Side-chain chemistry at an antibody interface with a Streptomyces DUF5988 family protein

The target, a DUF5988 family protein from Streptomyces: MSEADTRSGKVKVVLQGGPPTLPKMFFLAHAAIVDRDRLVIAHCGRNEHFTFTGEVVELEGMGMPVAEWMYSTAIAE

The starting antibody Fv: VH: QVQLVQSGAEVKKPGSSVKVSCKASGGSFNDRFAHWVRQAPGQGLEWIGRILPLPGRTNYNQKFKGRATITADKSTSTAYMELSSLRSEDTAVYYCARLGSGGGAFFMYWGQGTLVTVSS VL: QIQLTQSPSSLSASVGDRVTITCSASSSVNYIYWYQQKPGKAPKAWIYYTSNLLSGVPSRFSGSGSGTDYTLTISSLQPEDFATYYCQQNQNNLLTFGGGTKVEIK

This is the structural model for those sequences.
């Protein structure tokens, strides 16, 4: 991944756990993770809650943050 | 502002167990990892393991699997680390620690440490 | 898993000296984190993501490196910098610390 890709404000996050229909890679705006510990993804009618683990995995020559699934909640109407 | 307050010093005999507590305040407890790190006298830092209080998932340094048990009590925002079958080389200061915000992989917040002395 | 070897294990230096501490990983890592620890105190986070100083860390500190070889540098050592410095990594689900480098007066 080039420096231009990271400068565009998008980063990849590696997801661990959660529903099997959820892709393991998720793109986020850089600002969405800078001051946050959590990631909430709307998927198949539910909110899937992840927390950043502090782990790093290498993918495509870049260190990617890891988020681990915690629980699922219903989406409010 | 996160603060971590640990239980007091302990003196234990070889073969016994110790359980150290770490009460968190000033931040979310359930959705943040609590880590345990120890430091033997005059020695470096050694990671023991971690817990994510909700859903209660743990990971351990292989060296401590079978002897260390990390738990959390969500109602009191307290993490625990129990080490069994104590030996003299388990004499150390035991720290709880938490990561900083922003997905960082570094320990921003540390408890004051708990000295555990194992002697016969 | 990934071992971090710090060098030197201790050093003696005078106020004003340039000090360099190395941290070598047994296999490639993406980032190194540094801690400062003074006797009787818990470690303090010092440098994150290899080169970023935490708030309150003096600008005389810097971090650099990539792959397996990382450094912490103090451009002009001050009396308050005498401490033990640890590196740390969290690559691929295993967190490890380096053995530490003690920086002493003289």

All structures and binding effects described here were computed, not measured. Numbering is sequential along each chain; binder residues are marked VH or VL, and unmarked residues belong to the target.

The site centred on the target's strands and connecting loop from Thr51 to Val56, alongside Asp37, Arg38 and Glu68 to Tyr71. VH formed salt bridges with Asp37, Arg38, Glu55 and Glu68, while CDR-L3 hydrogen-bonded to the backbone of Gly54 and Val56. Each trial modified the best design so far, called the reference, and substitutions were carried forward only where stated.

1. Proline in place of VH Gly103 was predicted to tighten binding and entered the reference. Glycine had only grazed the target, whereas proline nestled against Met1, Thr6, Phe52 and Pro65, and VL Tyr49 also reached Met1. The ring probably covered a largely nonpolar patch while stiffening CDR-H3.

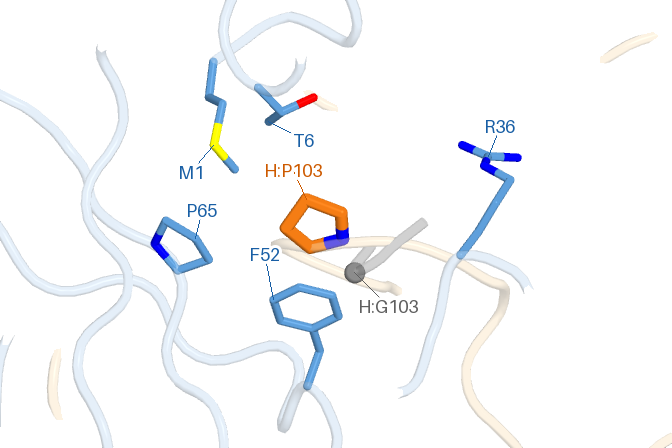
Proline (orange) in place of VH Gly103 (gray), with target Met1, Thr6, Arg36, Phe52 and Pro65 in blue. Throughout, dashed lines are the polar contacts of just the one model drawn; the text counts only contacts that most of the models share.

2. Lysine in place of VH Arg57, glutamine in place of VH Leu99 and threonine in place of VL Asn90 were together expected to hurt greatly. Lysine preserved the Glu68 salt bridge and glutamine remained peripheral, but threonine lost asparagine's packing against Glu55. VH Arg50 also lost its bridge to Glu68, so blame could not be assigned singly.

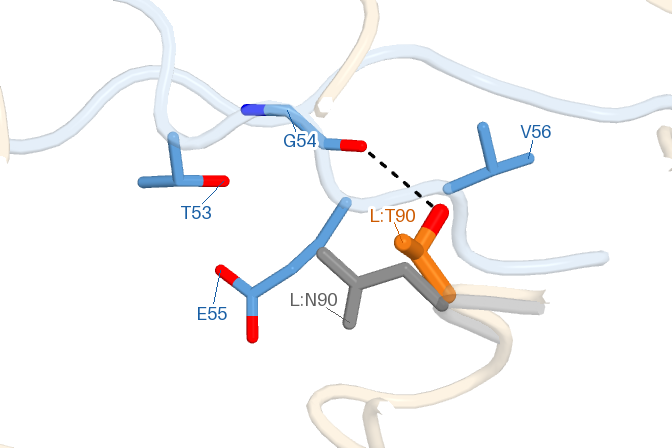
Threonine in place of VL Asn90, with target Gly54, Glu55 and Val56.

3. With lysine in place of VH Phe33 and tryptophan in place of VL Asn30, predicted binding was far weaker. Lysine bridged to Asp37 but gave up the ring's contacts with Thr53 and Glu68. Tryptophan lay against Glu58 and the Gly61 to Gly63 stretch, abandoning Val56. The new interactions apparently could not replace the old packing.

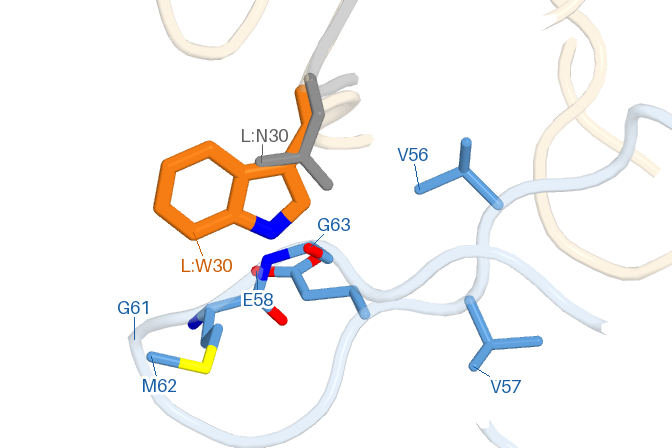
Tryptophan in place of VL Asn30, with target Val56, Glu58 and Met62.

4. Serine in place of VH Phe33, histidine in place of VH Arg57 and glutamate in place of VH Gly102 were expected to hurt severely. Serine forfeited the aromatic packing, histidine reduced the Glu68 salt bridge to a hydrogen bond, and glutamate lost glycine's backbone bonds to Arg36 and Asp37. Any of these could have contributed.

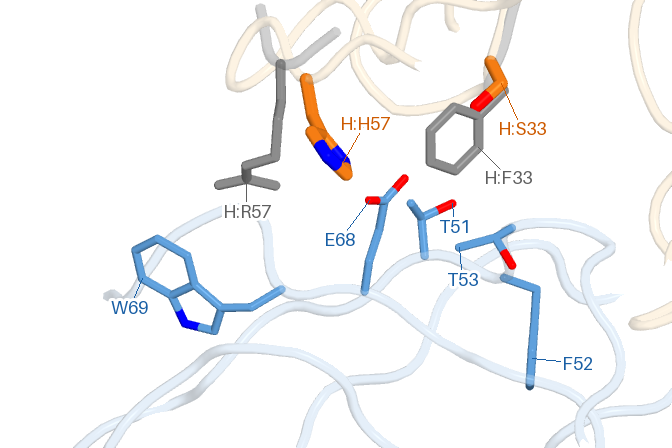
Serine and histidine in place of VH Phe33 and VH Arg57, with target Thr51, Thr53 and Glu68.

5. The design with tryptophan in place of VH Ser101 was predicted to bind more weakly. Both side chains rested against Arg36, but only serine hydrogen-bonded to Asp37. A small hydroxyl seemed to suit that carboxylate better than a bulky ring.

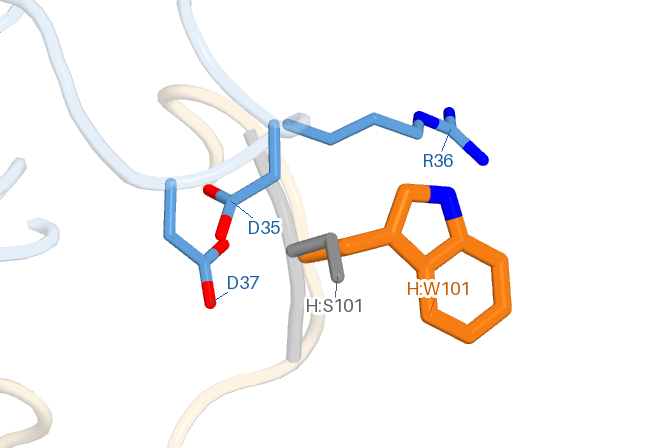
Tryptophan in place of VH Ser101, with target Asp35, Arg36 and Asp37.

6. Serine in place of VL Asn90 was expected to hurt. Hydrogen bonds to the Gly54 and Val56 backbone survived, but the shorter side chain no longer lay against Glu55. Threonine had lost the same contact, suggesting that asparagine's reach mattered.

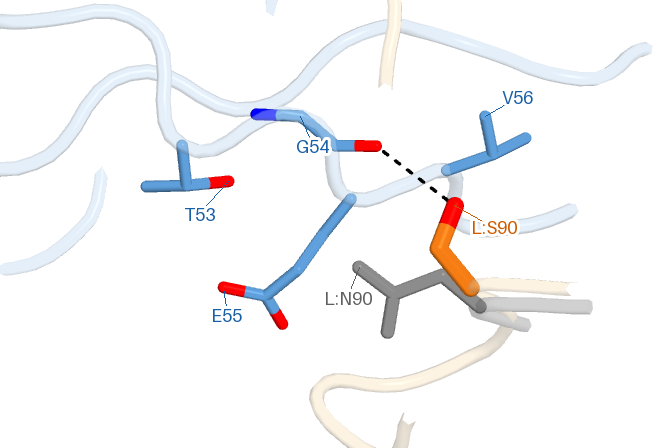
Serine in place of VL Asn90, with target Gly54, Glu55 and Val56.

7. Tryptophan in place of VH Pro103, with arginine in place of VL Asn92, weakened predicted binding. Tryptophan kept proline's partners and added Val56, and arginine retained the backbone bond to Val56. However, VL Asn30 parted from Gly63 and VL Tyr49 from Met1, so the added bulk may have disturbed neighbouring loops.

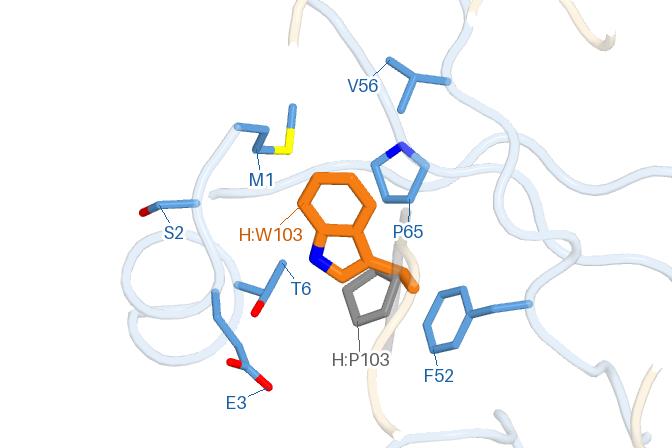
Tryptophan in place of VH Pro103, with target Met1, Phe52, Val56 and Pro65.

8. Methionine in place of VH Pro55 and phenylalanine in place of VH Gly104 were expected to help, and both joined the reference. Where the old residues had scarcely reached the target, methionine met Met70 and phenylalanine met Met1. VH Leu54 also settled against Met70. Extra nonpolar burial was the likely benefit, though neither substitution was tested alone.

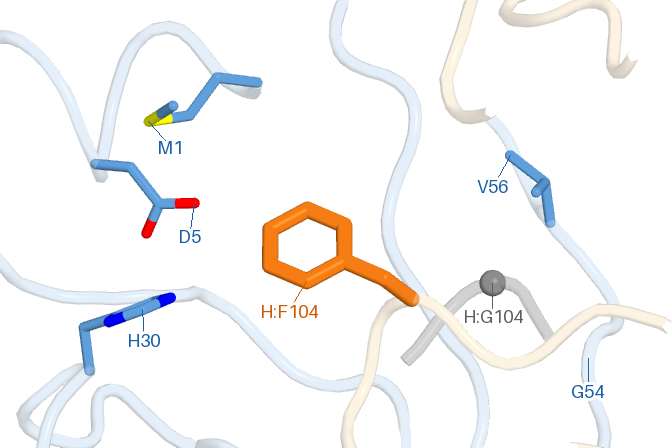
Phenylalanine in place of VH Gly104, with target Met1, Gly54 and Val56.

9. Lysine in place of VH Ala105 and glycine in place of VL Tyr31 gave much weaker predicted binding. Lysine reached further than alanine, bridging to Asp37 and touching Phe52. Glycine, however, lost tyrosine's contacts with Val56 and Gly63, and VL Gln91 and VL Asn92 also released Val56. Uncovering that valine plausibly outweighed the new salt bridge.

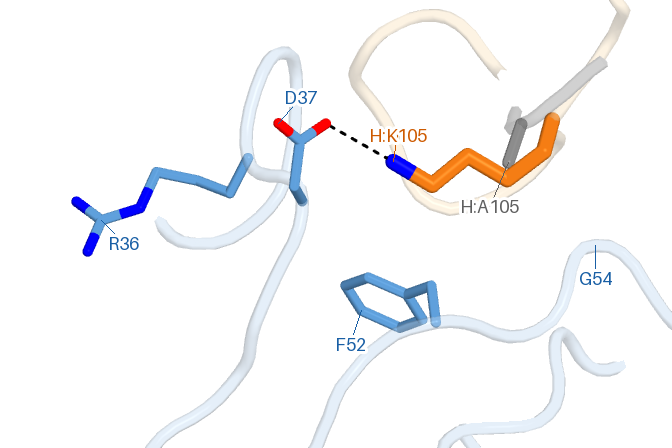
Lysine in place of VH Ala105, with target Asp37, Phe52 and Gly54.

10. A design with lysine in place of VH Arg32, glutamate in place of VH Met108 and glycine in place of VL Asn93 was predicted to bind more tightly and became the reference. Lysine formed a salt bridge with Asp37, which arginine had merely touched in the preceding reference. VH position 108 stayed off the interface, and glycine kept the backbone bond to Glu55 without asparagine's packing. VH Phe104 gained Ser2 and Glu3, and VL Asn30 bonded to Glu58. The credit belonged to the combination.

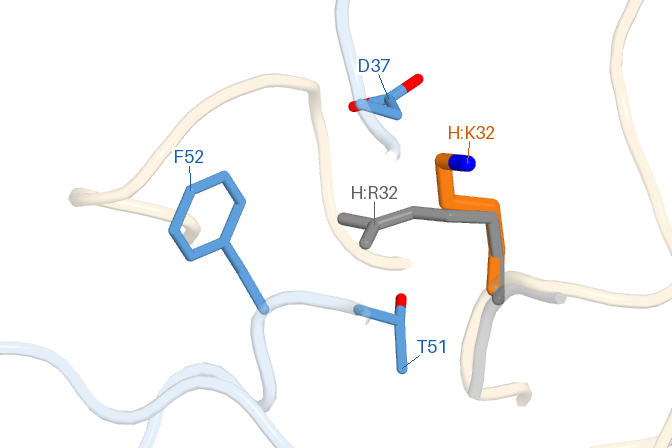
Lysine in place of VH Arg32, with target Asp37, Thr51 and Phe52.

11. Threonine in place of VL Asn92 was expected to hurt. The backbone bond to Val56 persisted, but VH Phe104 lost Ser2 and Glu3, and VL Asn30 lost its bond to Glu58. Threonine branches close to the backbone and may have shifted the loop.

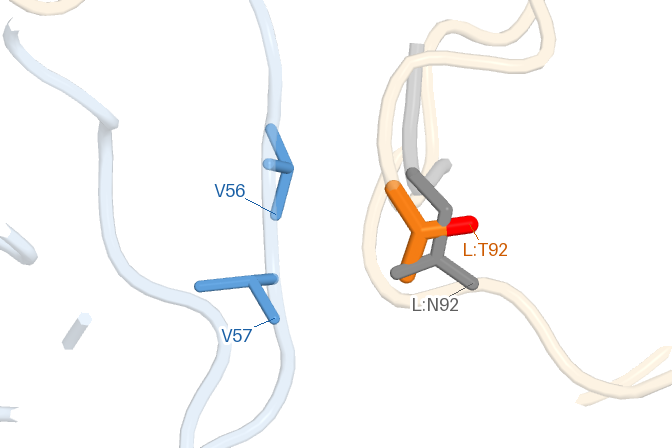
Threonine in place of VL Asn92, with target Val56 and Val57.

12. Glycine in place of VL Asn92 left predicted binding about the same, and the reference kept asparagine. The Val56 bond needed no side chain. Threonine's penalty therefore probably came from its own shape rather than from removing the amide.

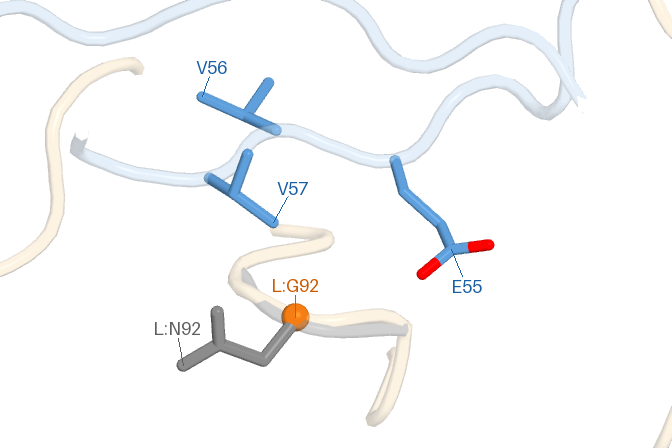
Glycine in place of VL Asn92, with target Glu55, Val56 and Val57.

13. Glycine in place of VH Asp31, histidine in place of VH Gly102 and serine in place of VL Gly93 were predicted to weaken binding. Removing aspartate cost the Arg38 salt bridge and Met70 contact, histidine only brushed the target, and VH Ser101 lost its bond to Asp37. Gains such as serine's packing against Glu55 apparently did not compensate.

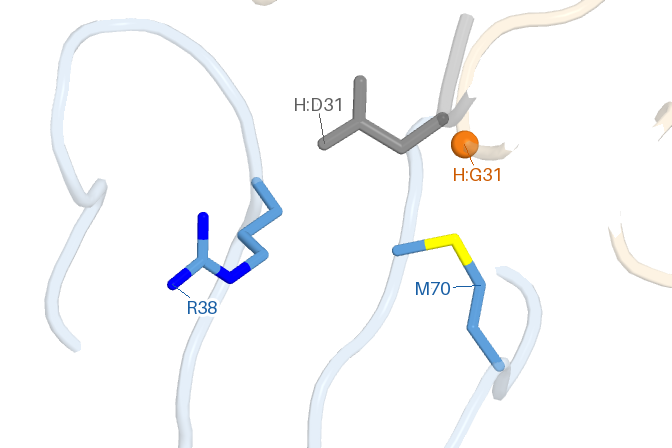
Glycine in place of VH Asp31, with target Arg38 and Met70.

14. Together, asparagine in place of VH Arg50, tyrosine in place of VH Pro103 and tryptophan in place of VL Asn30 were expected to hurt. Asparagine lost the Glu55 salt bridge, and tryptophan gave up Val56 and the hydrogen bond to Glu58. Tyrosine exchanged Pro65 for Met1, Thr6 and Val11. Broader aromatic contact seemed a poor trade for polar pairing.

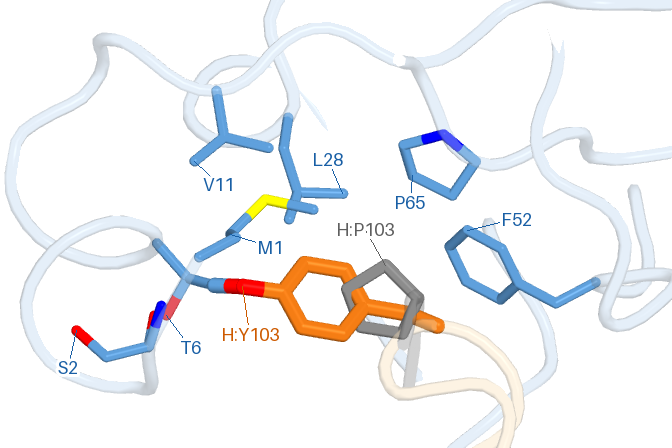
Tyrosine in place of VH Pro103, with target Met1, Val11, Leu28 and Phe52.

15. With glutamate in place of VH Asp31, arginine in place of VH Gly100 and glycine in place of VH Pro103, the design was predicted to bind more weakly. Glutamate kept the Arg38 bridge and added a hydrogen bond to Tyr71, while arginine hardly engaged. Glycine surrendered proline's packing against Leu28, Phe52 and Pro65, the likeliest cause given trial 1.

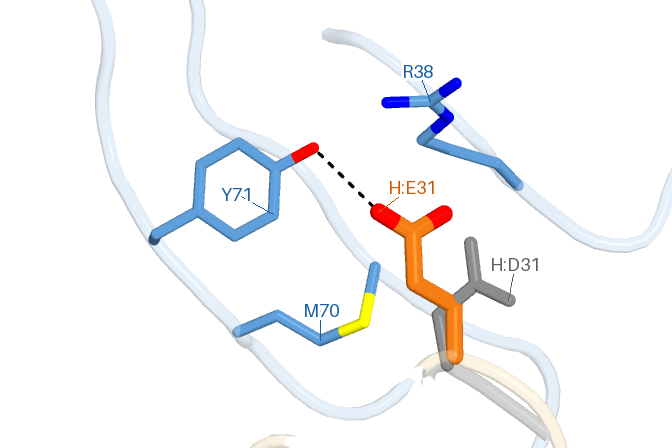
Glutamate in place of VH Asp31, with target Arg38, Met70 and Tyr71.

16. Tyrosine in place of VH Leu54 and leucine in place of VH Arg57 lowered predicted affinity. Tyrosine found no partners beyond the existing Met70 and Tyr71. The new leucine still touched Glu68 but could not pair with its charge, which may explain the decline.

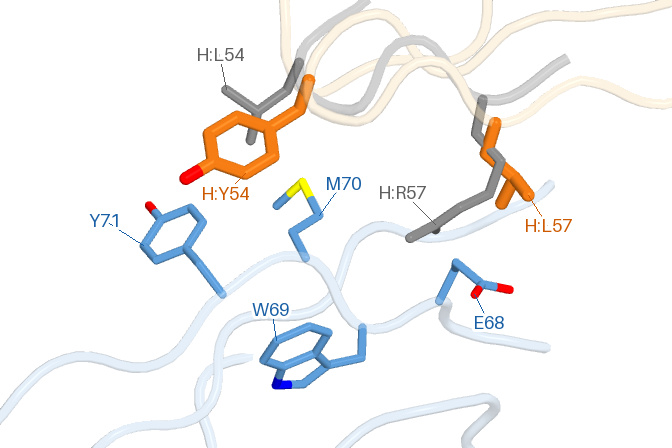
Tyrosine and leucine in place of VH Leu54 and VH Arg57, with target Glu68, Met70 and Tyr71.

17. Serine in place of VL Asn90, combined with tyrosine in place of VL Asn92, was expected to hurt. Serine kept the hydrogen bonds but lost close contact with Gly54 and Glu55, echoing trial 6. Tyrosine retained the Val56 backbone bond and reached Val57, apparently too little to compensate.

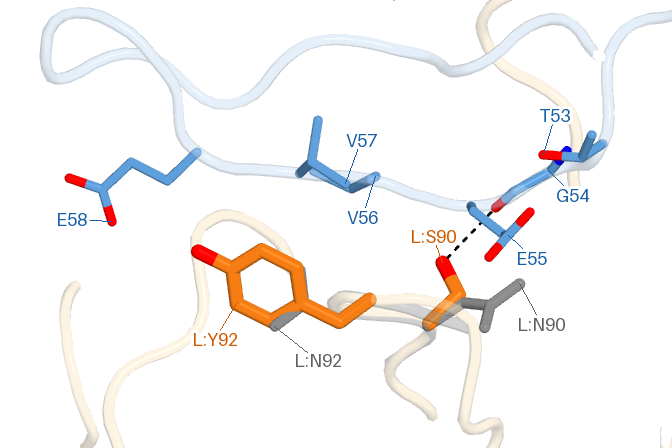
Serine and tyrosine in place of VL Asn90 and VL Asn92, with target Gly54 to Val57.

18. Arginine in place of VH Met55, glutamate in place of VL Asn90 and arginine in place of VL Asn92 made predicted binding far weaker. VH Arg55 gained a bridge to Glu68, but both VL positions lost their backbone bonds to Val56. The new glutamate sat beside Glu55, whose bridge to VH Arg50 disappeared. Charge repulsion probably helped dislodge CDR-L3.

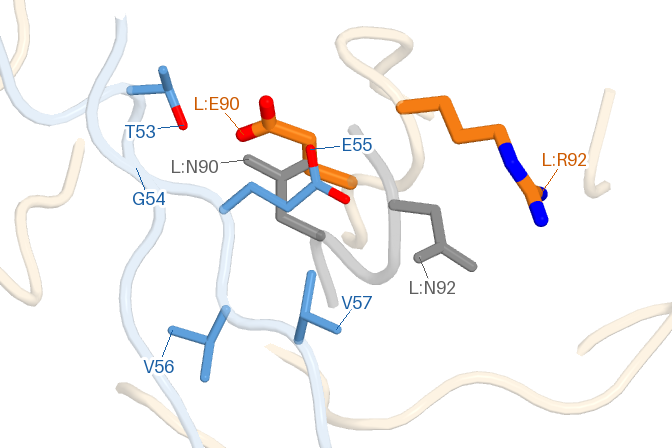
Glutamate and arginine in place of VL Asn90 and VL Asn92, with target Gly54, Glu55 and Val56.

The best design came from trial 10 and was predicted to bind far more tightly than the start. It carried VH Lys32, VH Met55, VH Pro103, VH Phe104, VH Glu108 and VL Gly93, and its interface was modelled with confidence.

Its sequence: VH: QVQLVQSGAEVKKPGSSVKVSCKASGGSFNDKFAHWVRQAPGQGLEWIGRILPLMGRTNYNQKFKGRATITADKSTSTAYMELSSLRSEDTAVYYCARLGSGPFAFFEYWGQGTLVTVSS VL: QIQLTQSPSSLSASVGDRVTITCSASSSVNYIYWYQQKPGKAPKAWIYYTSNLLSGVPSRFSGSGSGTDYTLTISSLQPEDFATYYCQQNQNGLLTFGGGTKVEIK

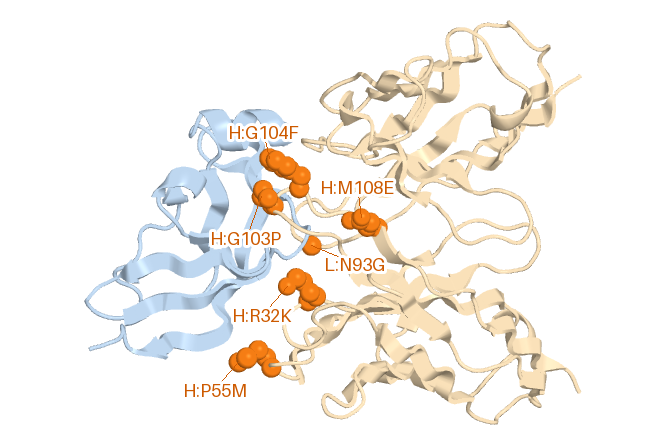
The final complex, with the target pale blue, the binder pale orange and side chains differing from the start as orange spheres.

Against this target, the predictions favored nonpolar side chains where the loops had initially made little contact. VH Pro103 covered Leu28, Phe52 and Pro65. VH Phe104 at the target's N-terminus and VH Met55 beside Met70 helped as a pair. The favored designs also matched charges, with an acid at VH 31 for Arg38 and bases at VH 32, VH 50 and VH 57 for Asp37, Glu55 and Glu68. They retained a small hydroxyl at VH 101, asparagine at VL 90, aromatic rings at VH 33 and VL 31, and CDR-L3's backbone pairing with Val56.

The predictions disfavored tryptophan at VH 101, serine at VL 90 and threonine at VL 92, where glycine was tolerated. Combined substitutions further argued against placing an acid beside Glu55, or giving up the aromatic cover of Thr53 or Val56, even when a new salt bridge formed.